# Nanobody design against Bacillus CheW

Target, the chemotaxis protein CheW: MNSLKYIVFRIGNQDFGVPVSFVISIEKVIDLSDFPQMPKYVKGLTTIRDAVVPVLDMSQILFNRTLETNEDGIIILIDINGSQVGMMVNEAKEILDVPESEVKEIDGLFSQNASYLIGVVRANDTLINLLNPIEMLQNIDGIDEIIEQSRQTVN

Starting nanobody: QVQLQESGGGLVQPGGSLRLSCAASGRTDDDYAMGWFRQAPGKGREFVASIIWPFGLTDYTDSVKGRFTISRDNAKNTMYLQMNNLKPEDTATYYCARFEGSYVGLYRVEPDHWGQGTQVTVSS

Here is the predicted structure of the unmutated complex.
């Protein structure tokens, strides 16, 4: 009877989920600051409740293509080992309870190339890709430096 | 200063319905989360339902899923809890709470404001 809650969000036409245990809040995208030589996966820096937070383009991270922004996106603010990071996505859709028995694990070559994928679940006639944000960020070159730069930036 | 006022509690038979309201006054134009919590005699205060504004995401404790619906009328600055198919174990004082920020997982965060509470009693 074990289940976890996930926040479900959309990138393009695909649905993803992260465990709510990592999520602090959902934010509007306001006042992104950029600087030279930012990696492509960084949208910029923003201030959320007195903290300067790097905002990451989740489409760039997952699909190596820039998030389409024909509407304002949103930020899912997560806590990774005491550091705050924003995930910029197209839309936050729901909070979903997912029984562990309903998660289909990814086998074979996909699991070797995408260790951050917890699995897939079917809900409301869609497939939702469940992500481990710690594993996802650990596979990104330069992420620790970006987090440190945001902590040193005076807003 | 934000002030919260609950209303709509009362005595109802098992299987009945009630609609709770939480009217907010004061300055309330920032993003926020709001929730309903309840406390039965001899128990601690427990999470019931939440809504995150303006995004509209809702969450519920397992025991009320499918029976309770949280909603918000932004123009009236009022949150509602529609409670259907009420059971004796739903008997409690119900409190609304507001969090200054669009927080997720309200059972982990202390609210910035509490209402005074409204009594719901489900008895045959």
């Amino acid at each position: 009877m074990n289940s976890l809650k996930y926040i479900v969000f959309r990138i393009g036409n695909q649905d993803f989920g992260v465990p709510v245990s990592f999520v602090i809040s959902i934010e509007k995208v306001i006042d992104l600051s950029d600087f030279p030589q930012m990696p492509k996966y960084v949208k910029g820096l923003t201030t959320i409740r007195d903290a300067v937070v790097p905002v990451l383009d989740m489409s760039q991270i997952l699909f190596n293509r820039t998030l389409e922004t024909n509407e304002d996106g949103i930020i899912i603010l997560i806590d990774i080992n005491g550091s705050q990071v924003g995930m910029m996505v197209n839309e936050a859709k729901e909070i979903l309870d997912v029984p562990e028995s309903e998660v289909k694990e990814i086998d074979g070559l996909f699991s070797q190339n995408a260790s951050y994928l917890i699995g897939v679940v079917r809900a409301n006639d869609t497939l939702i890709n469940l992500l481990n944000p710690i594993e996802m960020l650990q596979n990104i070159d330069g992420i620790d430096e970006i987090i440190e730069q945001s902590r040193q930036t005076v807003n | 200063q934000v002030q919260l006022q609950e209303s709509g509690g009362g005595l109802v038979q098992p299987g009945g319905s009630l609609r709770l309201s939480c009217a907010a006054s004061g300055r309330t134009d920032d993003d926020y989360a709001m929730g309903w919590f309840r406390q039965a005699p001899g128990k601690g205060r427990e999470f019931v339902a939440s809504i995150i504004w303006p995004f509209g995401l809702t969450d519920y404790t397992d025991s009320v899923k499918g029976r309770f619906t949280i909603s918000r009328d932004n123009a009236k600055n009022t949150m509602y809890l529609q409670m259907n198919n009420l059971k004796p174990e739903d008997t409690a004082t119900y409190y609304c709470a507001r969090f200054e920020g669009s927080y997720v997982g309200l059972y982990r965060v202390e609210p910035d404001h509490w209402g005074q509470g409204t009594q719901v009693t489900v008895s045959s």

The site lay mainly on the target's strands: Ile24 to Lys28 and neighboring Val20 to Val23, flanked by Arg49 and by a patch including Lys5, Ile7 and Ala92 to Asp97. The nanobody met it chiefly through CDR2 (around positions 52–59) and CDR3 (around 100–108), numbered sequentially along the chain.

All structures and binding effects were computed, not measured. Each trial was compared with the parent sequence, the best design up to that point.

## F55Y/L57F/Y103H/R108H

Binder Phe55 lay against target Ile26, Glu27 and Ile74, and Leu57 against Ile7 and Ala92 to Glu94. Binder Tyr103 hydrogen-bonded to target Arg49, and Arg108 to the backbone around Ser21. With these substitutions, predicted binding was greatly weakened. No reliable pose emerged, leaving the cause open.

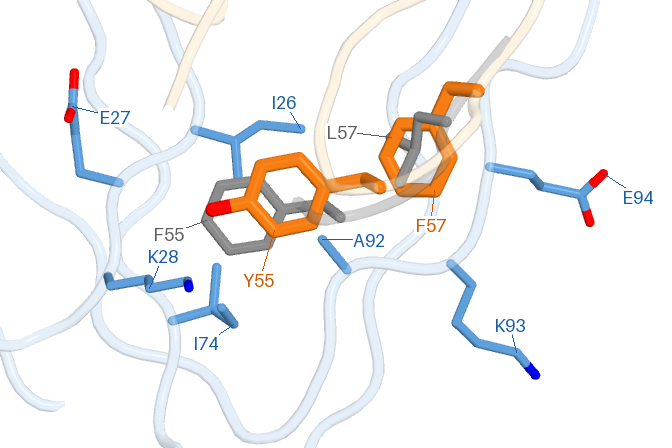
L57F and F55Y near target Ile26, Ile74 and Lys93, with old side chains gray, new ones orange and target residues blue. Throughout, dashed lines are the polar contacts of just the one model drawn; the discussion ignores those that don't recur across predictions.

## I52P/D59F

Binder Ile52 grazed target Ile26, while Asp59 formed a salt bridge with target Lys5. This variant's predicted binding was judged far worse, and it could not be placed confidently. Proline may have distorted CDR2, and phenylalanine could not pair with lysine's charge.

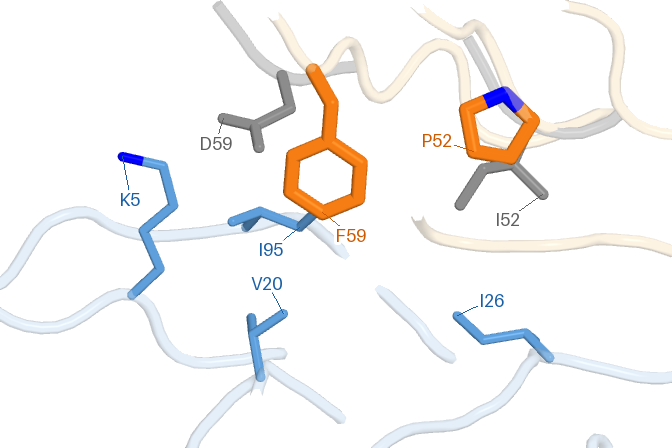
D59F and I52P near target Lys5, Ile26 and Ile95.

## S102P/R108E

Binder Ser102 hydrogen-bonded to the backbone of target Ile26, and Arg108 to that of Val20, Ser21 and Val23. Modelled binding was essentially unaffected, and the parent sequence stayed. Pro102 kept the main-chain bond and rested on target Ile26 and Glu27, perhaps offsetting Glu108's lack of steady contact.

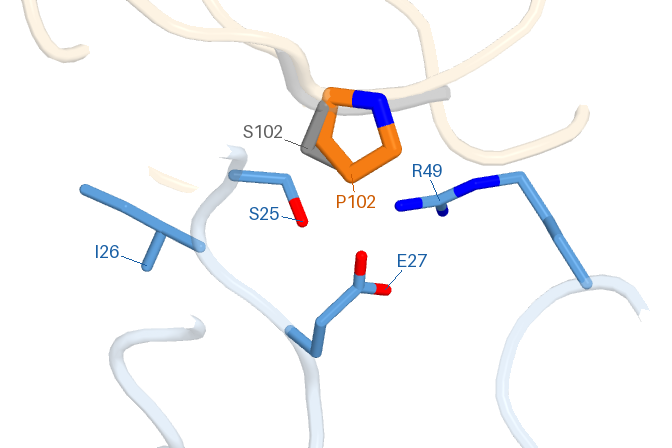
S102P beside target Ile26 and Glu27.

## D31S/T58V/S102N/R108Q

Binder Asp31, in CDR1, sat near the like-charged target Glu27, and Thr58 brushed Ile95. Ser102 and Arg108 bonded to target backbone. Engagement was predicted to be impaired. Asn102 kept its bonds to target Ile26, while Ser31 and Gln108 made no lasting contact. Losing Arg108 was an incomplete explanation, since the previous trial had tolerated that.

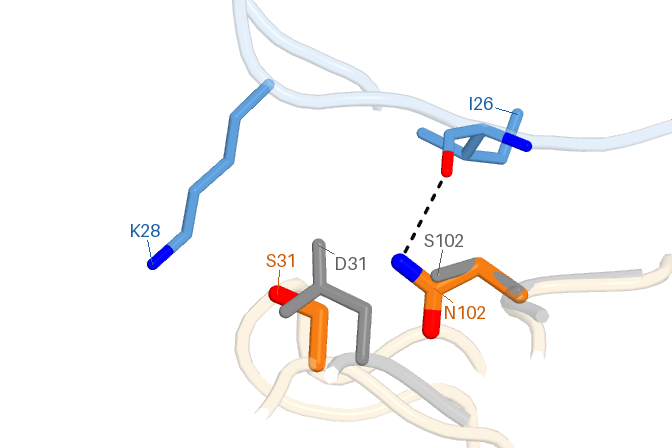
S102N and D31S near target Ile26 and Lys28.

## D31T/D59E/S102N/Y103L

Binder Asp31 neighbored target Glu27, Asp59 paired with Lys5, Ser102 bonded to Ile26, and Tyr103 touched Ile24 and Arg49. The change seemed to hurt predicted binding badly, leaving no dependable pose. Glutamate preserved the charge at 59, but leucine could not reproduce tyrosine's hydrogen bond, one possible cause.

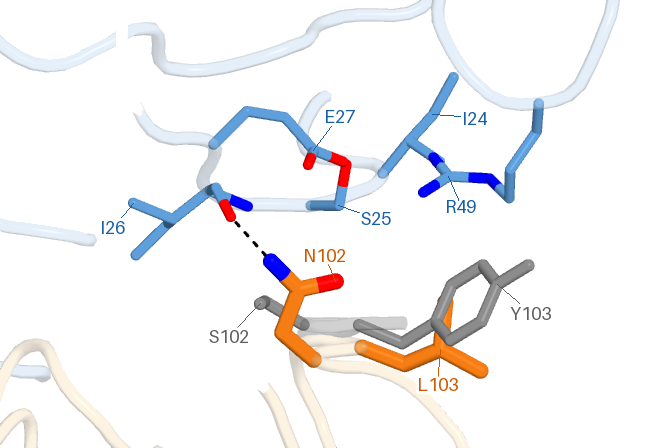
Y103L and S102N near target Ile24, Ile26 and Arg49.

## Y103W/V104M

Beside Tyr103 and its bond to target Arg49, binder Val104 nestled against Val20, Val23, Ser25 and Ile26 and paired backbones with Ile24. Enlarging both sharply weakened computed binding. The pose was uncertain; the extra bulk may have kept the backbones apart.

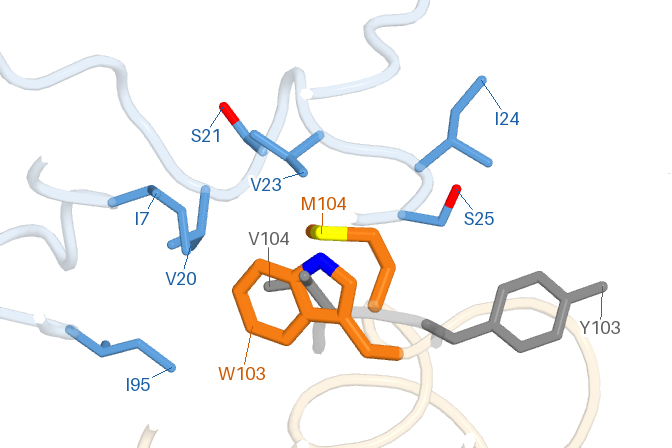
V104M and Y103W near target Val20, Val23 and Ile24.

## L57I/G105R

Binder Leu57 covered target Ile7 and Ala92 to Glu94, whereas Gly105 had no steady contact. Predicted binding was judged better, and this variant became the parent sequence.

Ile57 additionally reached target Ile95. Arg105 lay against target Val20 and Ser21 and hydrogen-bonded to their backbone and Val23's, while binder Arg108 lost its bond to Ser21. Arginine's several donors suit exposed carbonyls, although either substitution could have supplied the gain.

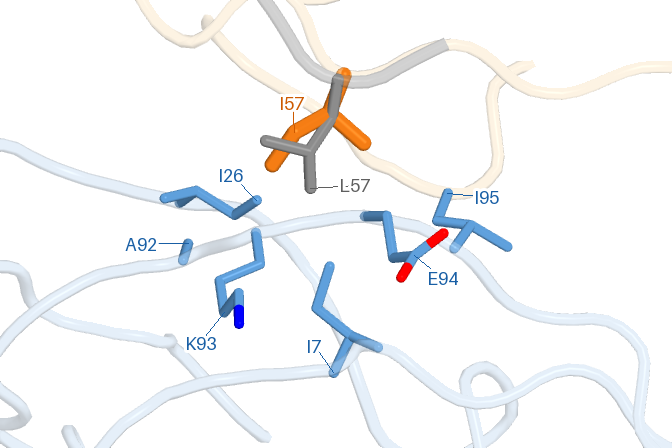
L57I among target Ile7, Ala92, Lys93, Glu94 and Ile95.

## I52P/S102G/Y103H/V104T

Binder Ile52 skimmed target Ile26, and Ser102 through Val104 ran along the Ile24 to Ile26 strand. Modelled binding was greatly diminished, with no trustworthy pose. Glycine may have loosened CDR3, and threonine put a hydroxyl among nonpolar neighbors, but I52P and Y103H were also suspects.

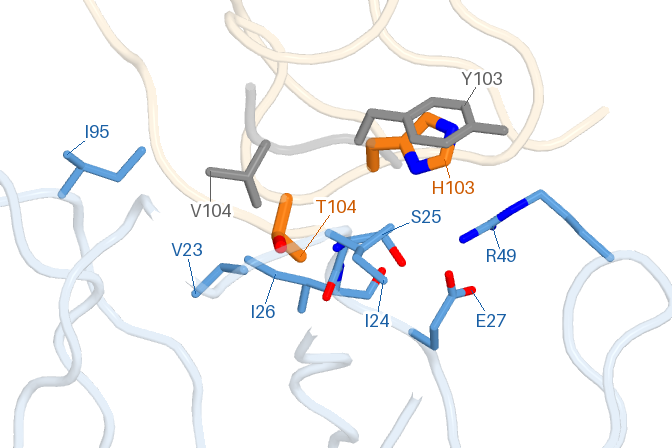
V104T and Y103H, overlaid on the parent pose, near target Val23, Ile24 and Arg49.

## I52Y/Y103I

Binder Ile52 had only marginal contact with target Ile26, while Tyr103 touched Ile24 and bonded to Arg49. Engagement was expected to be severely impaired, and no convincing pose was found. Isoleucine lacked the hydrogen-bonding group at 103, and tyrosine may have crowded position 52.

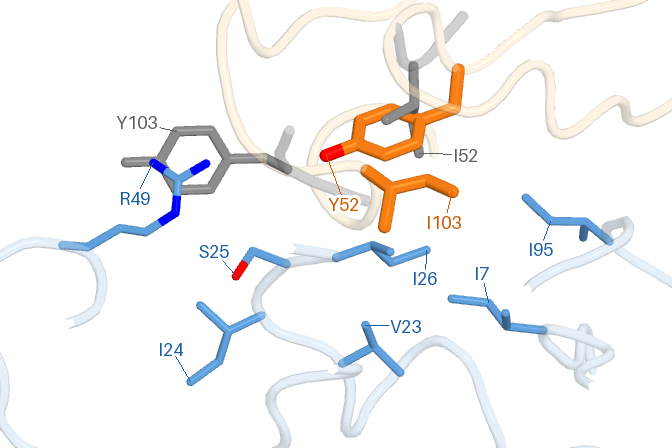
Y103I and I52Y near target Ile24, Ile26 and Arg49.

## P54R/E100D/G101F/S102P

Binder Pro54 touched target Lys28, Glu100 had no stable partner, Gly101 grazed Arg49, and Ser102 bonded to Ile26. The change seemed to help predicted binding, and all four substitutions entered the parent sequence.

Phe101 spread across target Ser25, Glu27, Ile48 and Arg49, plausibly covering surface that glycine had left bare, though its effect was not isolated. Pro102 rested on target Glu27 without the Ile26 bonds, which binder Ile52's closer packing on Ile26 may have offset. Arg54 touched target Lys28 despite their like charges, binder Asp31 lost a salt bridge to that lysine, and Asp100 remained unengaged.

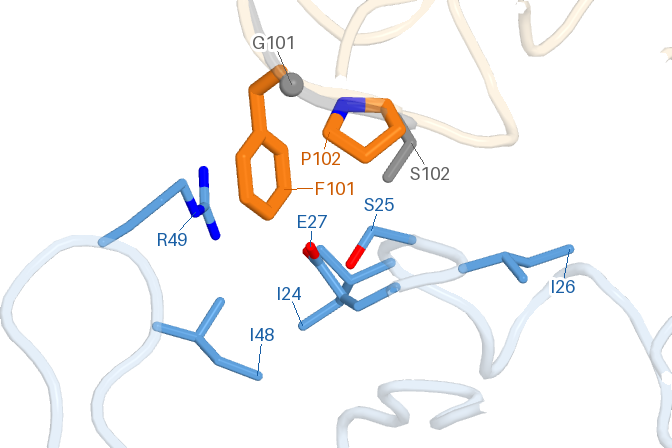
G101F and S102P near target Ser25, Glu27, Ile48 and Arg49.

## I57D/F101W/V104W/R105K

Binder Ile57 covered the target's Ile7 patch, Phe101 lay by Ile48, Val104 paired with Ile24, and Arg105 bonded to backbone around Ser21. These substitutions greatly weakened predicted binding and gave no reliable pose. Charge against a partly nonpolar patch and two bulky tryptophans were plausible liabilities.

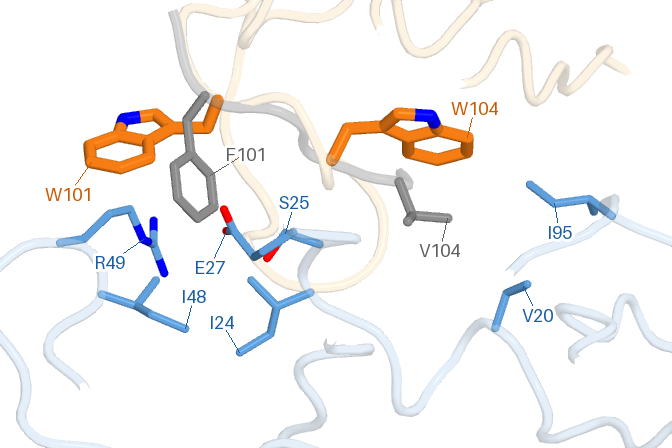
F101W and V104W, overlaid on the parent pose, near target Ile24, Ile48 and Arg49.

## F55S/I57L

Binder Phe55 contacted target Ile26, Glu27 and Ile74, and Ile57 spanned Ile7 and Ala92 to Ile95. Computed binding was judged worse. Ser55 made no steady contact, and Leu57 missed target Ile7 and Ala92, although binder Val104 shifted from Val20 to Ile7. Reduced hydrophobic coverage by CDR2 was the likely cost.

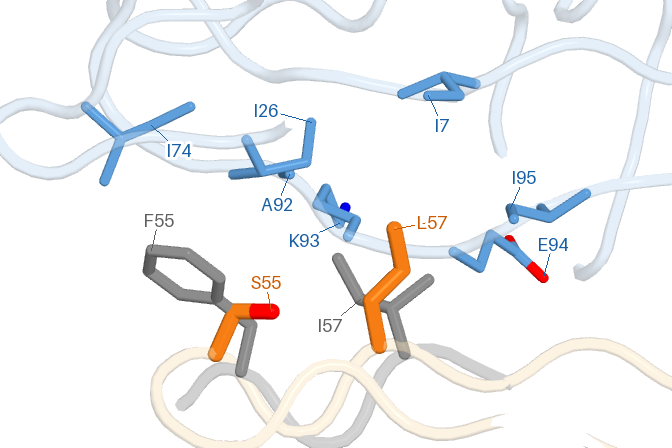
I57L and F55S near target Ile7, Ile26, Ile74 and Ile95.

## I57E/T58V/F101Q/V104Y

Binder Ile57, Phe101 and Val104 covered surface around target Ile7, Ile48 and Ile24 respectively, while Thr58 skimmed Ile95. Modelled binding was greatly diminished, and the pose was unresolved. More polar side chains probably suited these patches poorly, and tyrosine may have been too large at 104.

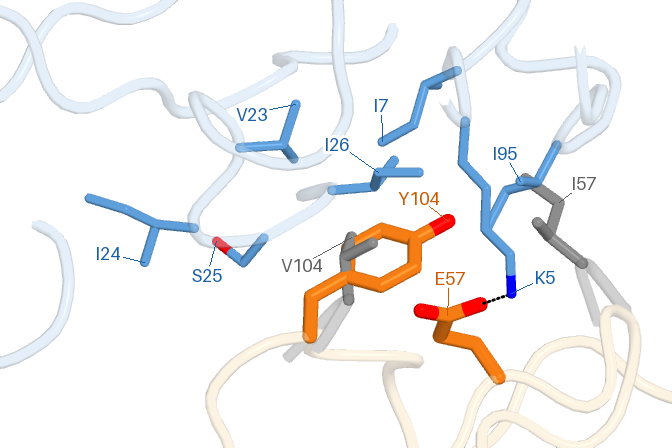
V104Y and I57E near target Ile7, Ile24 and Ile95.

## R54I/T58E/D59G/R105H

Binder Arg54 touched target Lys28, Thr58 brushed Ile95, Asp59 paired with Lys5, and Arg105 bonded to backbone around Ser21. Engagement was predicted to be impaired.

Ile54 kept the Lys28 contact without the repulsion, and Glu58 stayed peripheral. Gly59 lost the salt bridge, though binder Asp62 took it up, and His105 bonded only to target Val20. Thinner contact at 59 and 105 may have explained the decline.

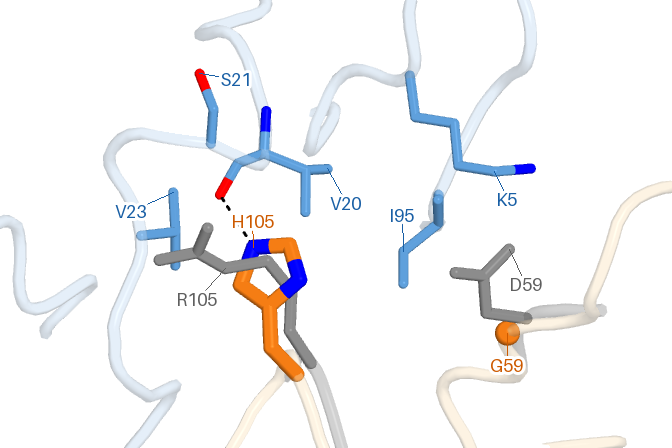
R105H and D59G near target Lys5, Val20, Ser21 and Ile95.

## R54W/I57F/D59Y/R105F

Binder Arg54 met target Lys28, Ile57 covered the Ile7 patch, Asp59 paired with Lys5, and Arg105 bonded around Ser21. The change seemed to do essentially nothing to predicted binding, so the parent sequence stayed.

Trp54 bonded to target Ile26's backbone and reached Ile74, Phe57 added Ile26, Tyr59 lay on Ile95, and Phe105 covered Val20, Val23 and Ile95. This aromatic packing apparently balanced the lost polar contacts, including those of 59 and 105 and of framework Tyr60 and Lys65 with target Lys5 and Asp97.

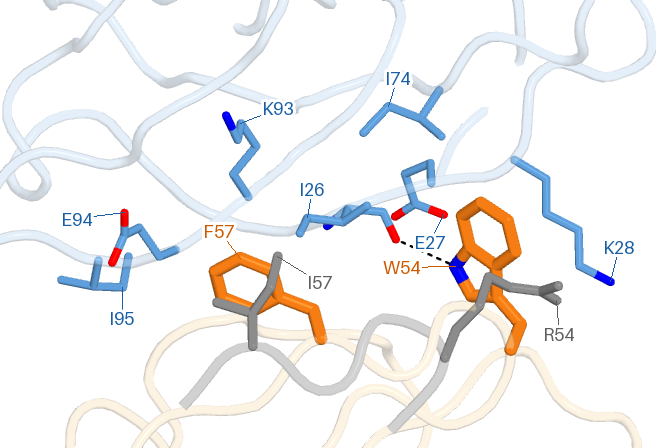
I57F and R54W near target Ile26, Lys28, Ile74 and Ile95.

## Final design

The best design carried P54R/L57I/E100D/G101F/S102P/G105R: QVQLQESGGGLVQPGGSLRLSCAASGRTDDDYAMGWFRQAPGKGREFVASIIWRFGITDYTDSVKGRFTISRDNAKNTMYLQMNNLKPEDTATYYCARFDFPYVRLYRVEPDHWGQGTQVTVSS

Its predicted binding was far better than the starting nanobody's, with a confidently modelled interface.

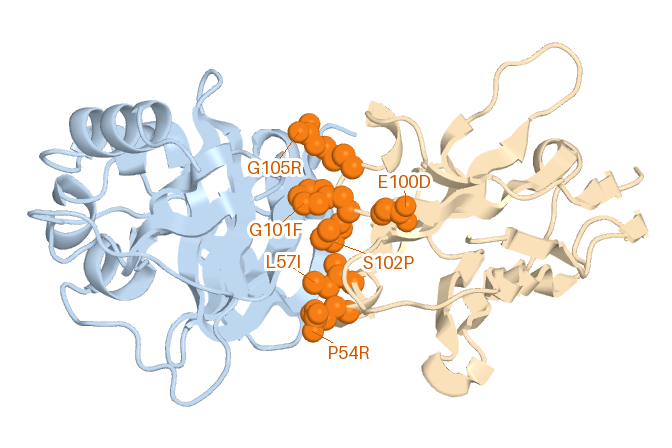
The final complex, with the target pale blue, the binder pale orange and the substituted side chains as orange spheres.

## What the target wants from a binder

The predictions favored a CDR3 lying along the target's Ile24 to Glu27 strand: Phe101 reaching Ile48, Tyr103 bonding to Arg49, compact Val104 pairing with Ile24, and Arg105 donating hydrogen bonds to the backbone around Ser21. Proline was acceptable at binder position 102.

In CDR2, they favored hydrophobic side chains at 55 and 57, covering target Ile26, Ile74 and Ile7. Binder Asp59 suited target Lys5, although both it and Arg105 were replaceable within a more aromatic interface.

The substitutions to avoid were replacements of binder Ile52, Tyr103 or Val104, and acidic residues at 57. Every variant containing one was predicted to bind far worse, though each carried other substitutions too, so individual blame remained an inference.